The binder covered a surface of the Mur ligase C-terminal domain-containing protein from the Parcubacteria group where an exposed β-strand edge runs between helices. The strand offered backbone hydrogen bonds, one flank presented mostly aliphatic side chains, and the other mixed charged residues with a leucine. All structures were predicted, and the binding outcomes were computed from their interfaces rather than measured.

Target sequence: MIRKPFTVLIDYAPEPASLQALYDLTDTISHERIIHVFGSAGGGRDVARRPLLGKIAGTHANIAIVTNEDPYDDDPMKIINQVAQGVVNVGRLHDQEDLFRVFDRREAIRLAISKAKADDLVLITGKACEQWIMGPLGTKQPWDDRRVARQELERLGVLST

Starting binder sequence: MIVPWRGVRVTMIVDGDRLRVEVEKDDPDQPVEVSVTSGDDMFLVEIVFDNGSVIFPVLPKNH

The binder's sixth strand paired with the target's edge, S53 and I55 bonding through their backbones to target I10 and V8. On one flank, binder W5 lay among target L9, L22, L25, T26 and I29, while binder R6 formed a salt bridge with target D11. On the other, binder L44 and E46 faced the helix carrying target R146, R150, L153 and E154. Each mutant carried replacements in the binder and was compared with its template, the best design up to that point.

## Mutant 1

P4H/I55Q/K61I reduced predicted binding. In the template, I55 had rested against target L153 and K61 against target I2, while P4 grazed target T28 and I29. The mutant could not be placed reliably. A polar glutamine may have suited the leucine surface poorly, although its effect was not isolated.

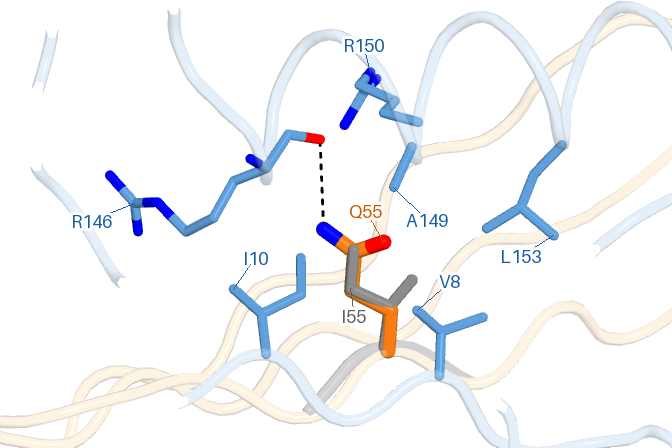
I55Q is shown with the old side chain in gray, the new in orange, and target residues including V8, I10 and L153 in blue. Here and below, any dashes link polar atoms that lie close in one sampled model; the discussion ignores those that don't recur across predictions.

## Mutant 2

D41M/N51E underperformed in silico. Both positions lay in binder loops, D41 against target T161 and N51 at the fringe of target I10, D11, Y12 and A128. Glutamate might have been repelled by target D11, but the modelled complex was too uncertain to confirm this.

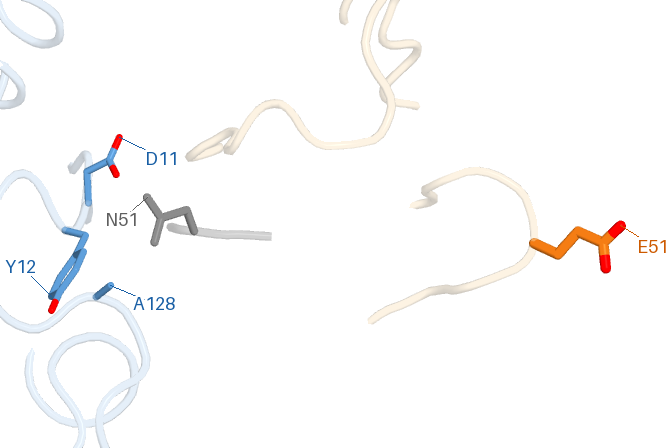
N51E is overlaid on the template's pose beside target D11, Y12 and A128.

## Mutant 3

With R6A/L44T/L59F, predicted affinity fell. Alanine could not keep the salt bridge to target D11, and threonine offered less hydrocarbon where L44 had met target R150, L153 and E154. Binder L59 had leaned on target R3. No dependable arrangement emerged to show which change mattered.

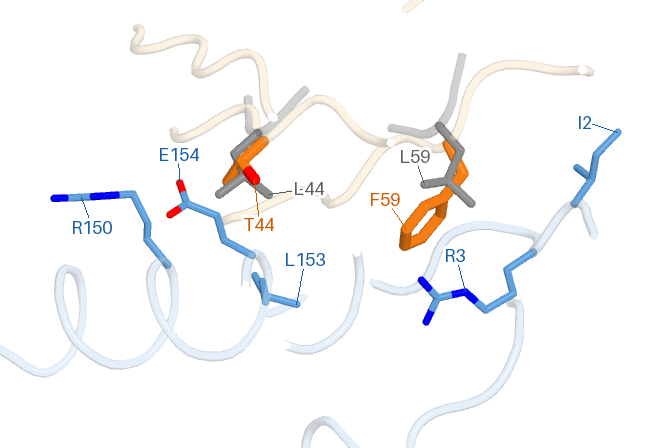
L44T and L59F appear with target I2, R3, R150, L153 and E154.

## Mutant 4

D41T/L44F left predicted binding essentially unchanged. Binder T41 traded target T161 for hydrogen bonds to target E154 and contact with G157 and V158, while binder F44 kept target R150 and L153. Binder D40 also gained a backbone hydrogen bond to target E154, but brought its negative charge close, and binder P57 lost its packing with target F6. Gains and losses may have cancelled, and the template was retained.

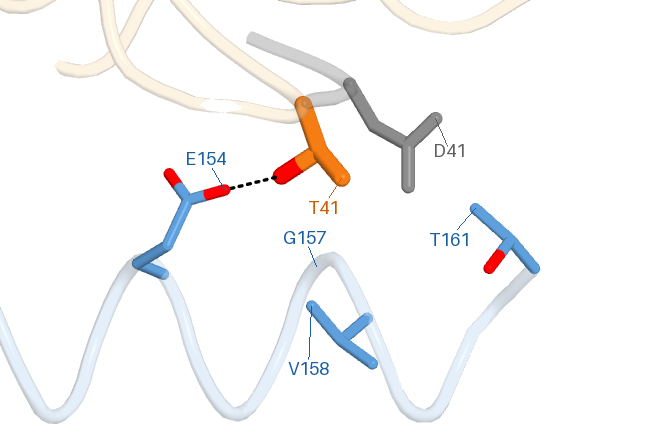
D41T is drawn with target E154, G157, V158 and T161.

## Mutant 5

E46Q/N51M/L59H was less likely to bind, by the model. Neutral glutamine could not reproduce the salt bridges from binder E46 to target R146 and R150, a plausible cost. The other replacements altered a peripheral loop position and the leucine beside target R3. The mutant's own contacts remained unresolved.

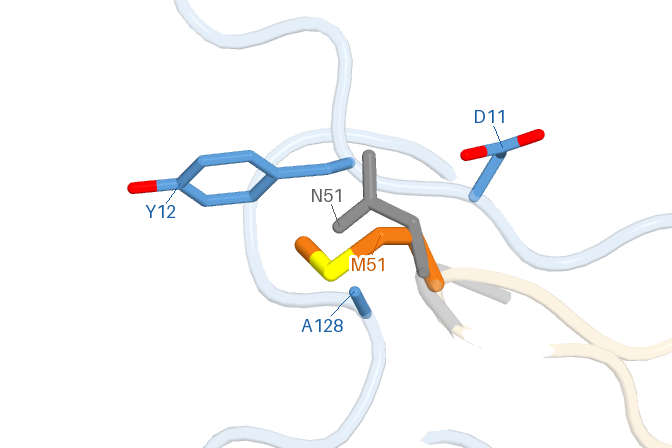
N51M is shown near target D11, Y12 and A128.

## Mutant 6

R6A/I55T lowered predicted affinity. It removed the charge that had paired with target D11 and put a smaller, more polar residue where isoleucine had met target L153. Either could have contributed, and the binder found no well-defined position.

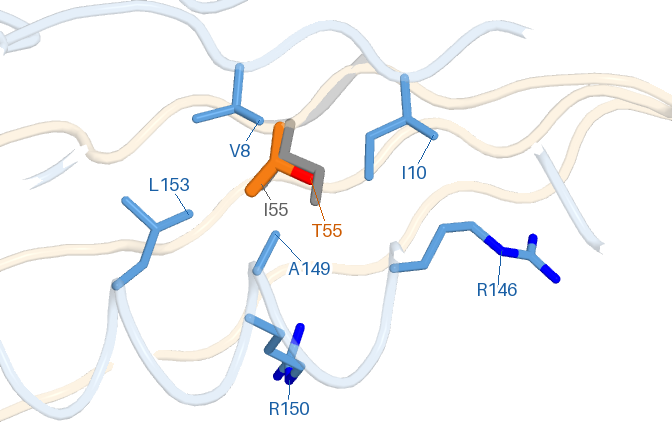
I55T appears with target residues including V8, I10 and L153.

## Mutant 7

W5L/V54Y performed about as well as the template in silico and was not carried forward. Of the tryptophan's partners, leucine retained only target L25, while binder Y54 merely brushed target V8 and L9. New contacts from binder R6 to target L25 and from binder M42 to target R3 may have compensated. Tryptophan itself thus appeared dispensable.

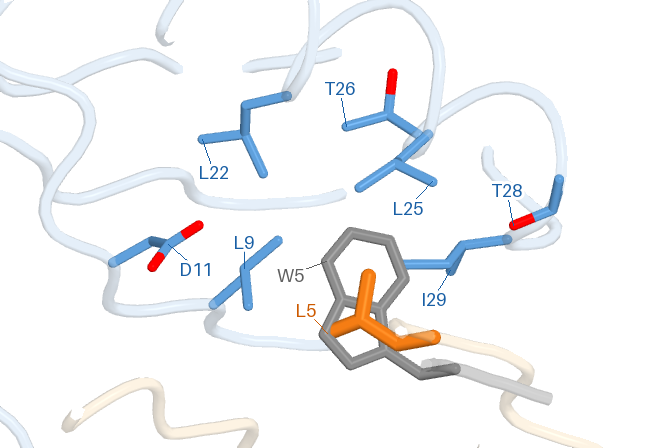
W5L is drawn among target residues including L9, L22, L25 and I29.

## Mutant 8

Predicted binding was reduced by D41H/L44N/G52N. Asparagine put a short polar group where leucine had covered target L153 and its charged neighbors, probably a poor exchange. Binder D41 had contacted target T161, and binder G52 had skimmed target I10 and D11. The new interface could not be modelled with confidence.

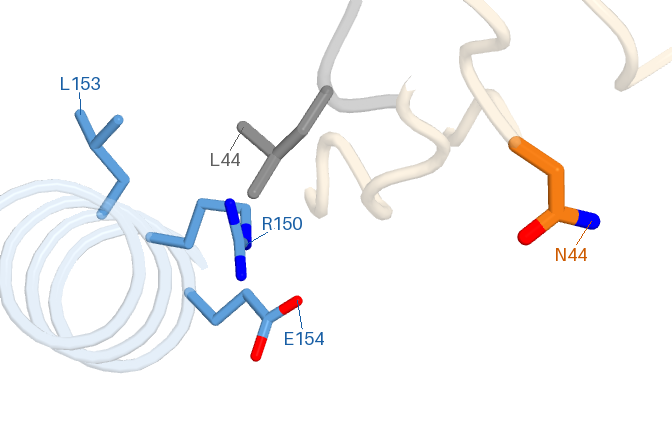
L44N is superimposed on the template's pose with target R150, L153 and E154.

## Mutant 9

P4E/L59Q made no appreciable difference to predicted affinity, so the template stayed. Like the proline, binder E4 only grazed target T28 and I29. Binder Q59 gave up the contact with target R3, suggesting that it had contributed little.

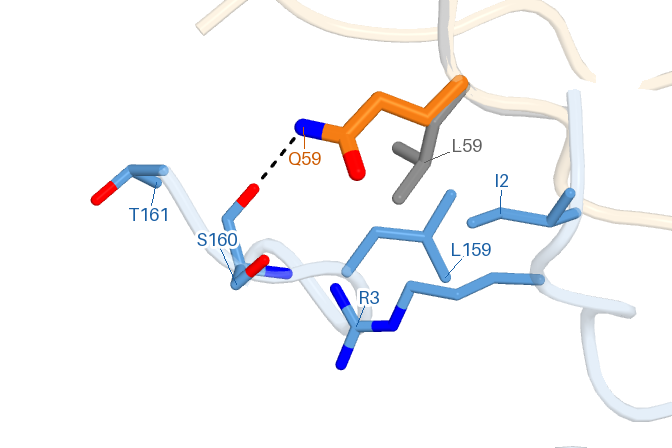
L59Q is shown with target residues including I2, R3 and T161.

## Mutant 10

V54I/F56V improved predicted binding and became the template. On the binder's pairing strand, the longer I54 turned a glancing contact with target L9 into hydrophobic packing, and V56 met target P5 where phenylalanine had met T7. Binder M42 gained contact with target E154, although binder E46 lost its bridge to target R146. Both new residues were β-branched and suited to a strand, but their contributions were not separated.

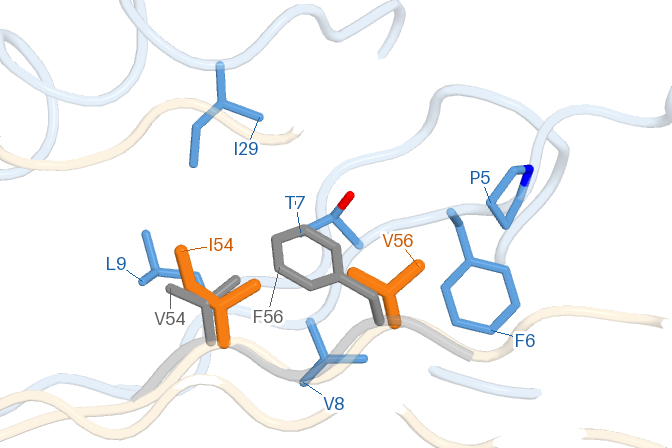
V54I and F56V appear with target P5 through L9 and I29.

## Mutant 11

Predicted affinity fell sharply with R6W/I55T. Tryptophan could not supply a salt bridge to target D11, and threonine reduced the nonpolar surface available to target L153. As in mutant 6, changing these positions together left the binder's placement uncertain.

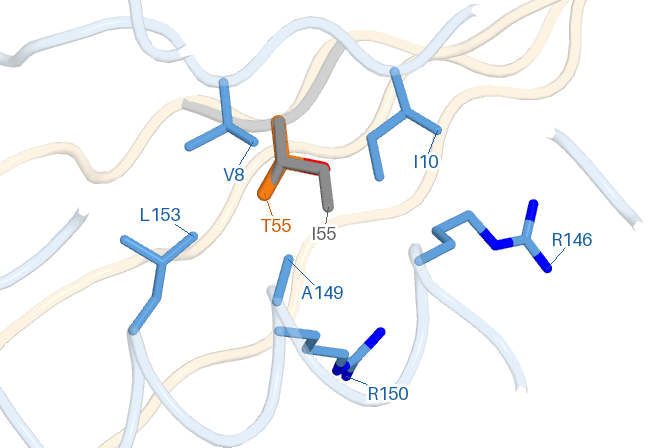
I55T is drawn with target residues including V8, A149 and L153.

## Mutant 12

E46L/N51F underperformed the template in silico. Leucine left only a faint contact with target R150 in place of a salt bridge, and phenylalanine found little to cover near target D11, Y12 and A128. Binder M42 also lost target E154. The added hydrocarbon apparently did not repay the lost charge pairing.

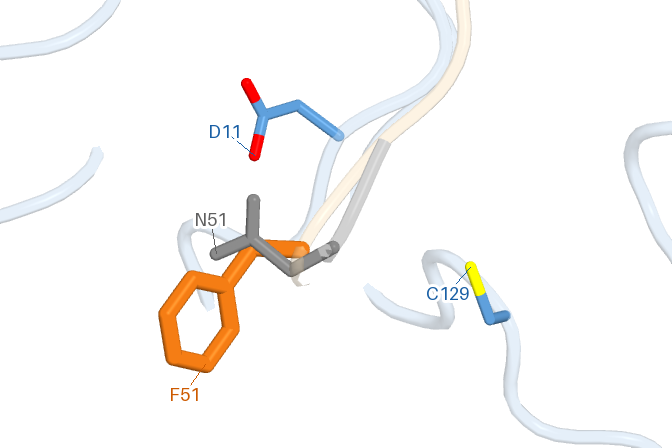
N51F is shown beside target D11 and C129.

## Mutant 13

M42T/N51D was far less likely to bind, by the model. Threonine shortened the side chain that had reached target E154, and aspartate introduced a negative charge at a position near target D11. Repulsion would fit mutant 2 as well, but no trustworthy complex was available to support it.

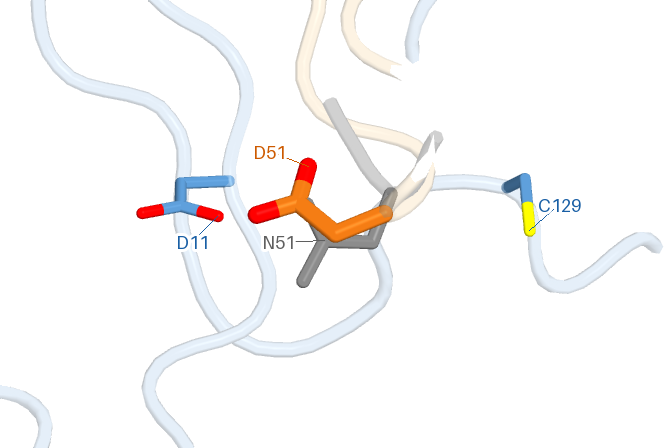
N51D appears with target D11 and C129.

## Mutant 14

D41Q/E46P/V56L greatly reduced predicted binding. In the template, D41 had no consistent partner, E46 bridged to target R150, and V56 touched target P5. Proline removed the charge and, lacking a backbone amide hydrogen, may have disturbed the binder's fifth strand. The mutant's binding geometry was unresolved.

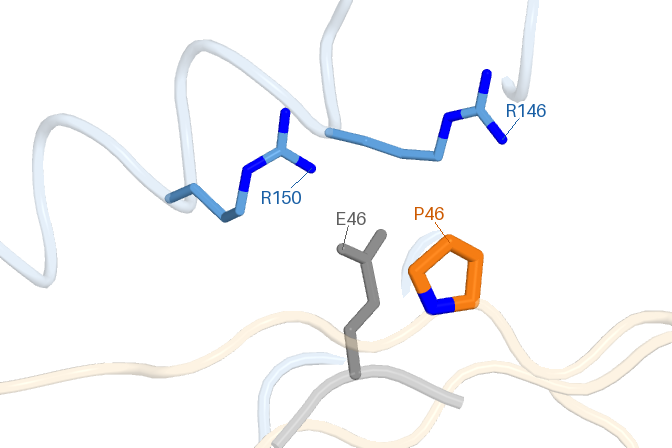
E46P is overlaid on the template's pose near target R146 and R150.

## Mutant 15

With W5F/V56L/H63R, predicted affinity declined. Binder F5 kept target L9, L25 and I29 but not L22 or T26, and binder L56 met target T7 instead of P5. Binder R63 made no lasting contact, and binder M42 lost target E154. The changes were too dispersed to blame on one replacement.

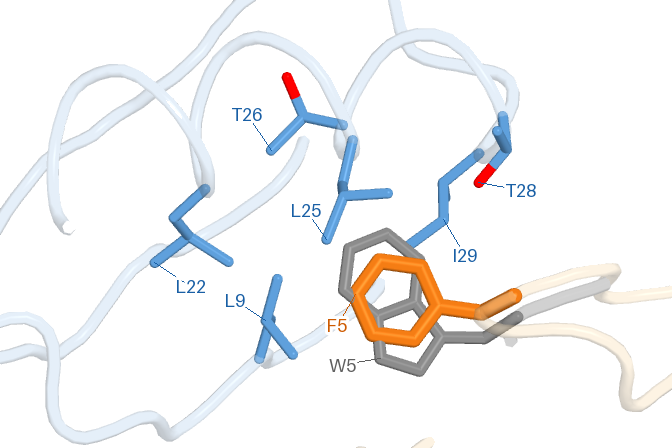
W5F is drawn among target residues including L9, L22, L25 and I29.

## Mutant 16

L44Y/E46F/V56T underperformed in silico. The binder shifted, so that its I54 and T56 now paired with the backbones of target I10 and V8. Binder Y44 hydrogen-bonded to the backbone of target L153, and binder T37 to target R150. However, binder F46 lay against that arginine without a salt bridge, while binder W5 and M42 lost target T26 and E154, respectively. These losses may have outweighed the new bonds.

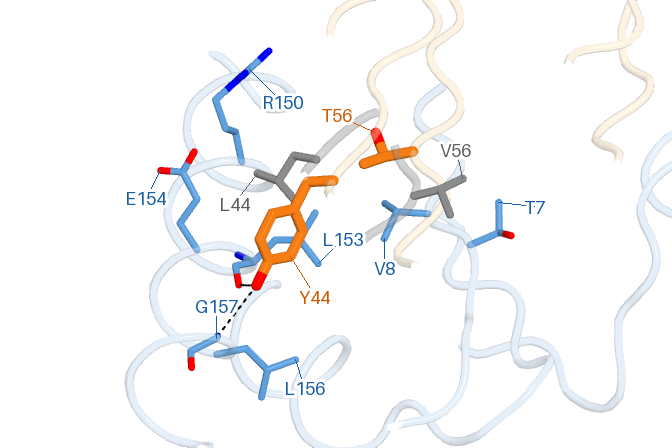
L44Y and V56T are shown with target residues including V8, L153 and E154.

## Mutant 17

Predicted affinity rose with P4T/W5F, which became the template. Binder T4 made a backbone hydrogen bond to target T28, which proline had only brushed. Binder F5 fitted among target L9, L22, L25 and I29, and binder R6 gained contact with target L25. The smaller ring seemed sufficient for this aliphatic patch, although mutant 15 showed that it did not guarantee a gain.

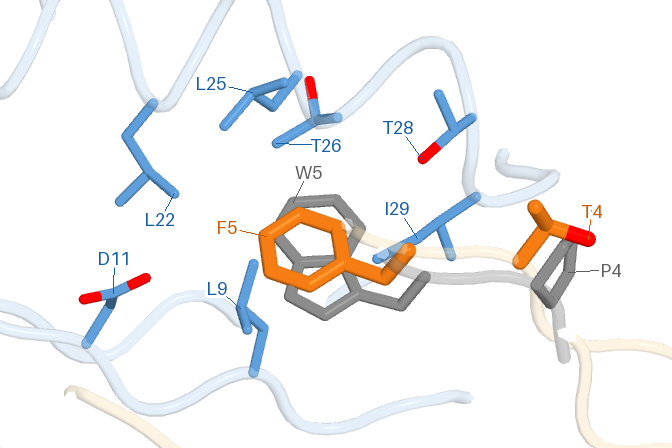
P4T and W5F appear with target residues including L9, L22, L25, T28 and I29.

## Mutant 18

D41Y/I55G/H63E was much less likely to bind, by the model. Binder D41 and H63 had made little or no contact, whereas I55 had paired with target V8 and covered target L153. Glycine lacks a side chain and tends to destabilize strands, making it the likeliest cause, though the mutant could not be positioned with certainty.

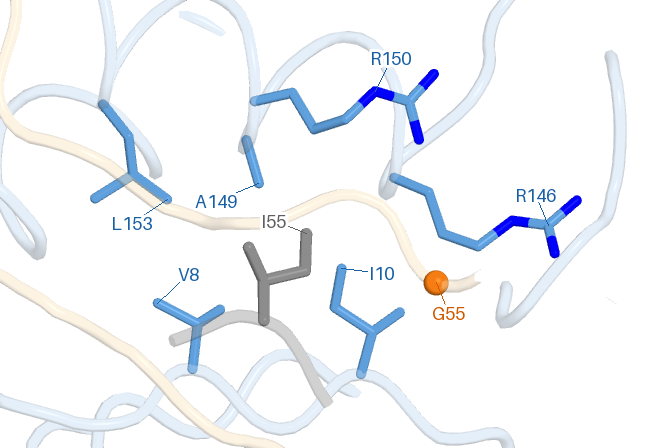
I55G is superimposed on the template's pose with target residues including V8 and L153.

## Mutant 19

T37E/D40P/P57A outperformed the template by a wide margin in silico and was kept. Binder E37 formed a salt bridge with target R150, despite lying near the like-charged target E154. The binder shifted, its E46 regaining the bridge to target R146 and its S53 hydrogen-bonding to target D11. Binder R6 lost target L25, and binder L44 lost target R150 and E154.

Better pairing with the arginines plausibly helped. Binder P40 had no stable partner and A57 scarcely reached target F6, but adding a loop proline and removing a strand proline could have acted through the backbone.

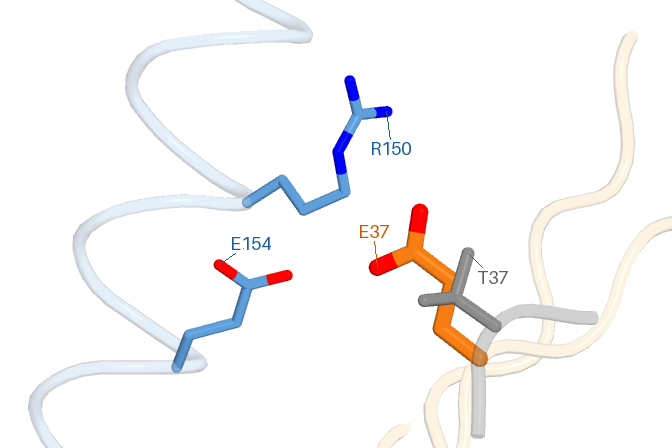
T37E is drawn with target R150 and E154.

## The resulting design

Mutant 19 was the best overall, carrying P4T/W5F/T37E/D40P/V54I/F56V/P57A. Its predicted binding was far better than that of the starting binder, and its interface was modelled with confidence.

Final binder sequence: MIVTFRGVRVTMIVDGDRLRVEVEKDDPDQPVEVSVESGPDMFLVEIVFDNGSIIVAVLPKNH

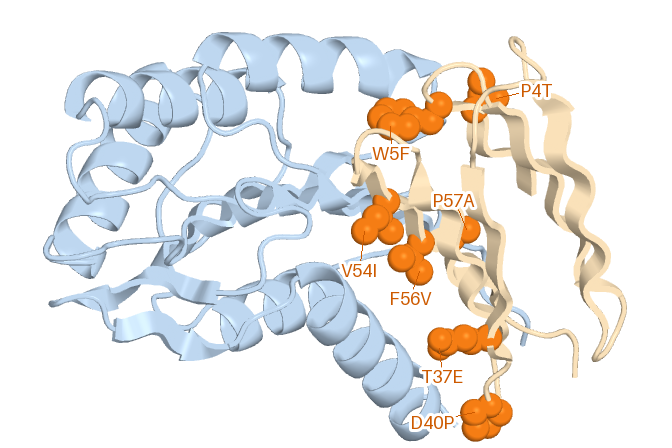
The whole final complex is shown with the target in pale blue, the binder in pale orange, and side chains that differ from the start as orange spheres.

## What the predictions favored

The favored binder paired a strand along the target's edge, with β-branched I54, V56 and V58 bonding through their backbones to target I10, V8 and F6. Hydrophobic side chains covered both flanks: binder F5 occupied the patch around target L25, binder I55 met target L9, and binder M42, L44, V56 and V58 gathered around target L153. Polar partners completed the interface, with acidic binder residues 37 and 46 at target R150, the latter also reaching R146. Binder R6 and S53 engaged target D11, and binder T4 made a backbone hydrogen bond to target T28.

The predictions disfavored mutants with glycine or a polar residue at binder position 55, a small polar residue at 44, an acid at 51, or no charge at 6 or 46. Because every replacement came with others, these preferences remained inferences from combinations.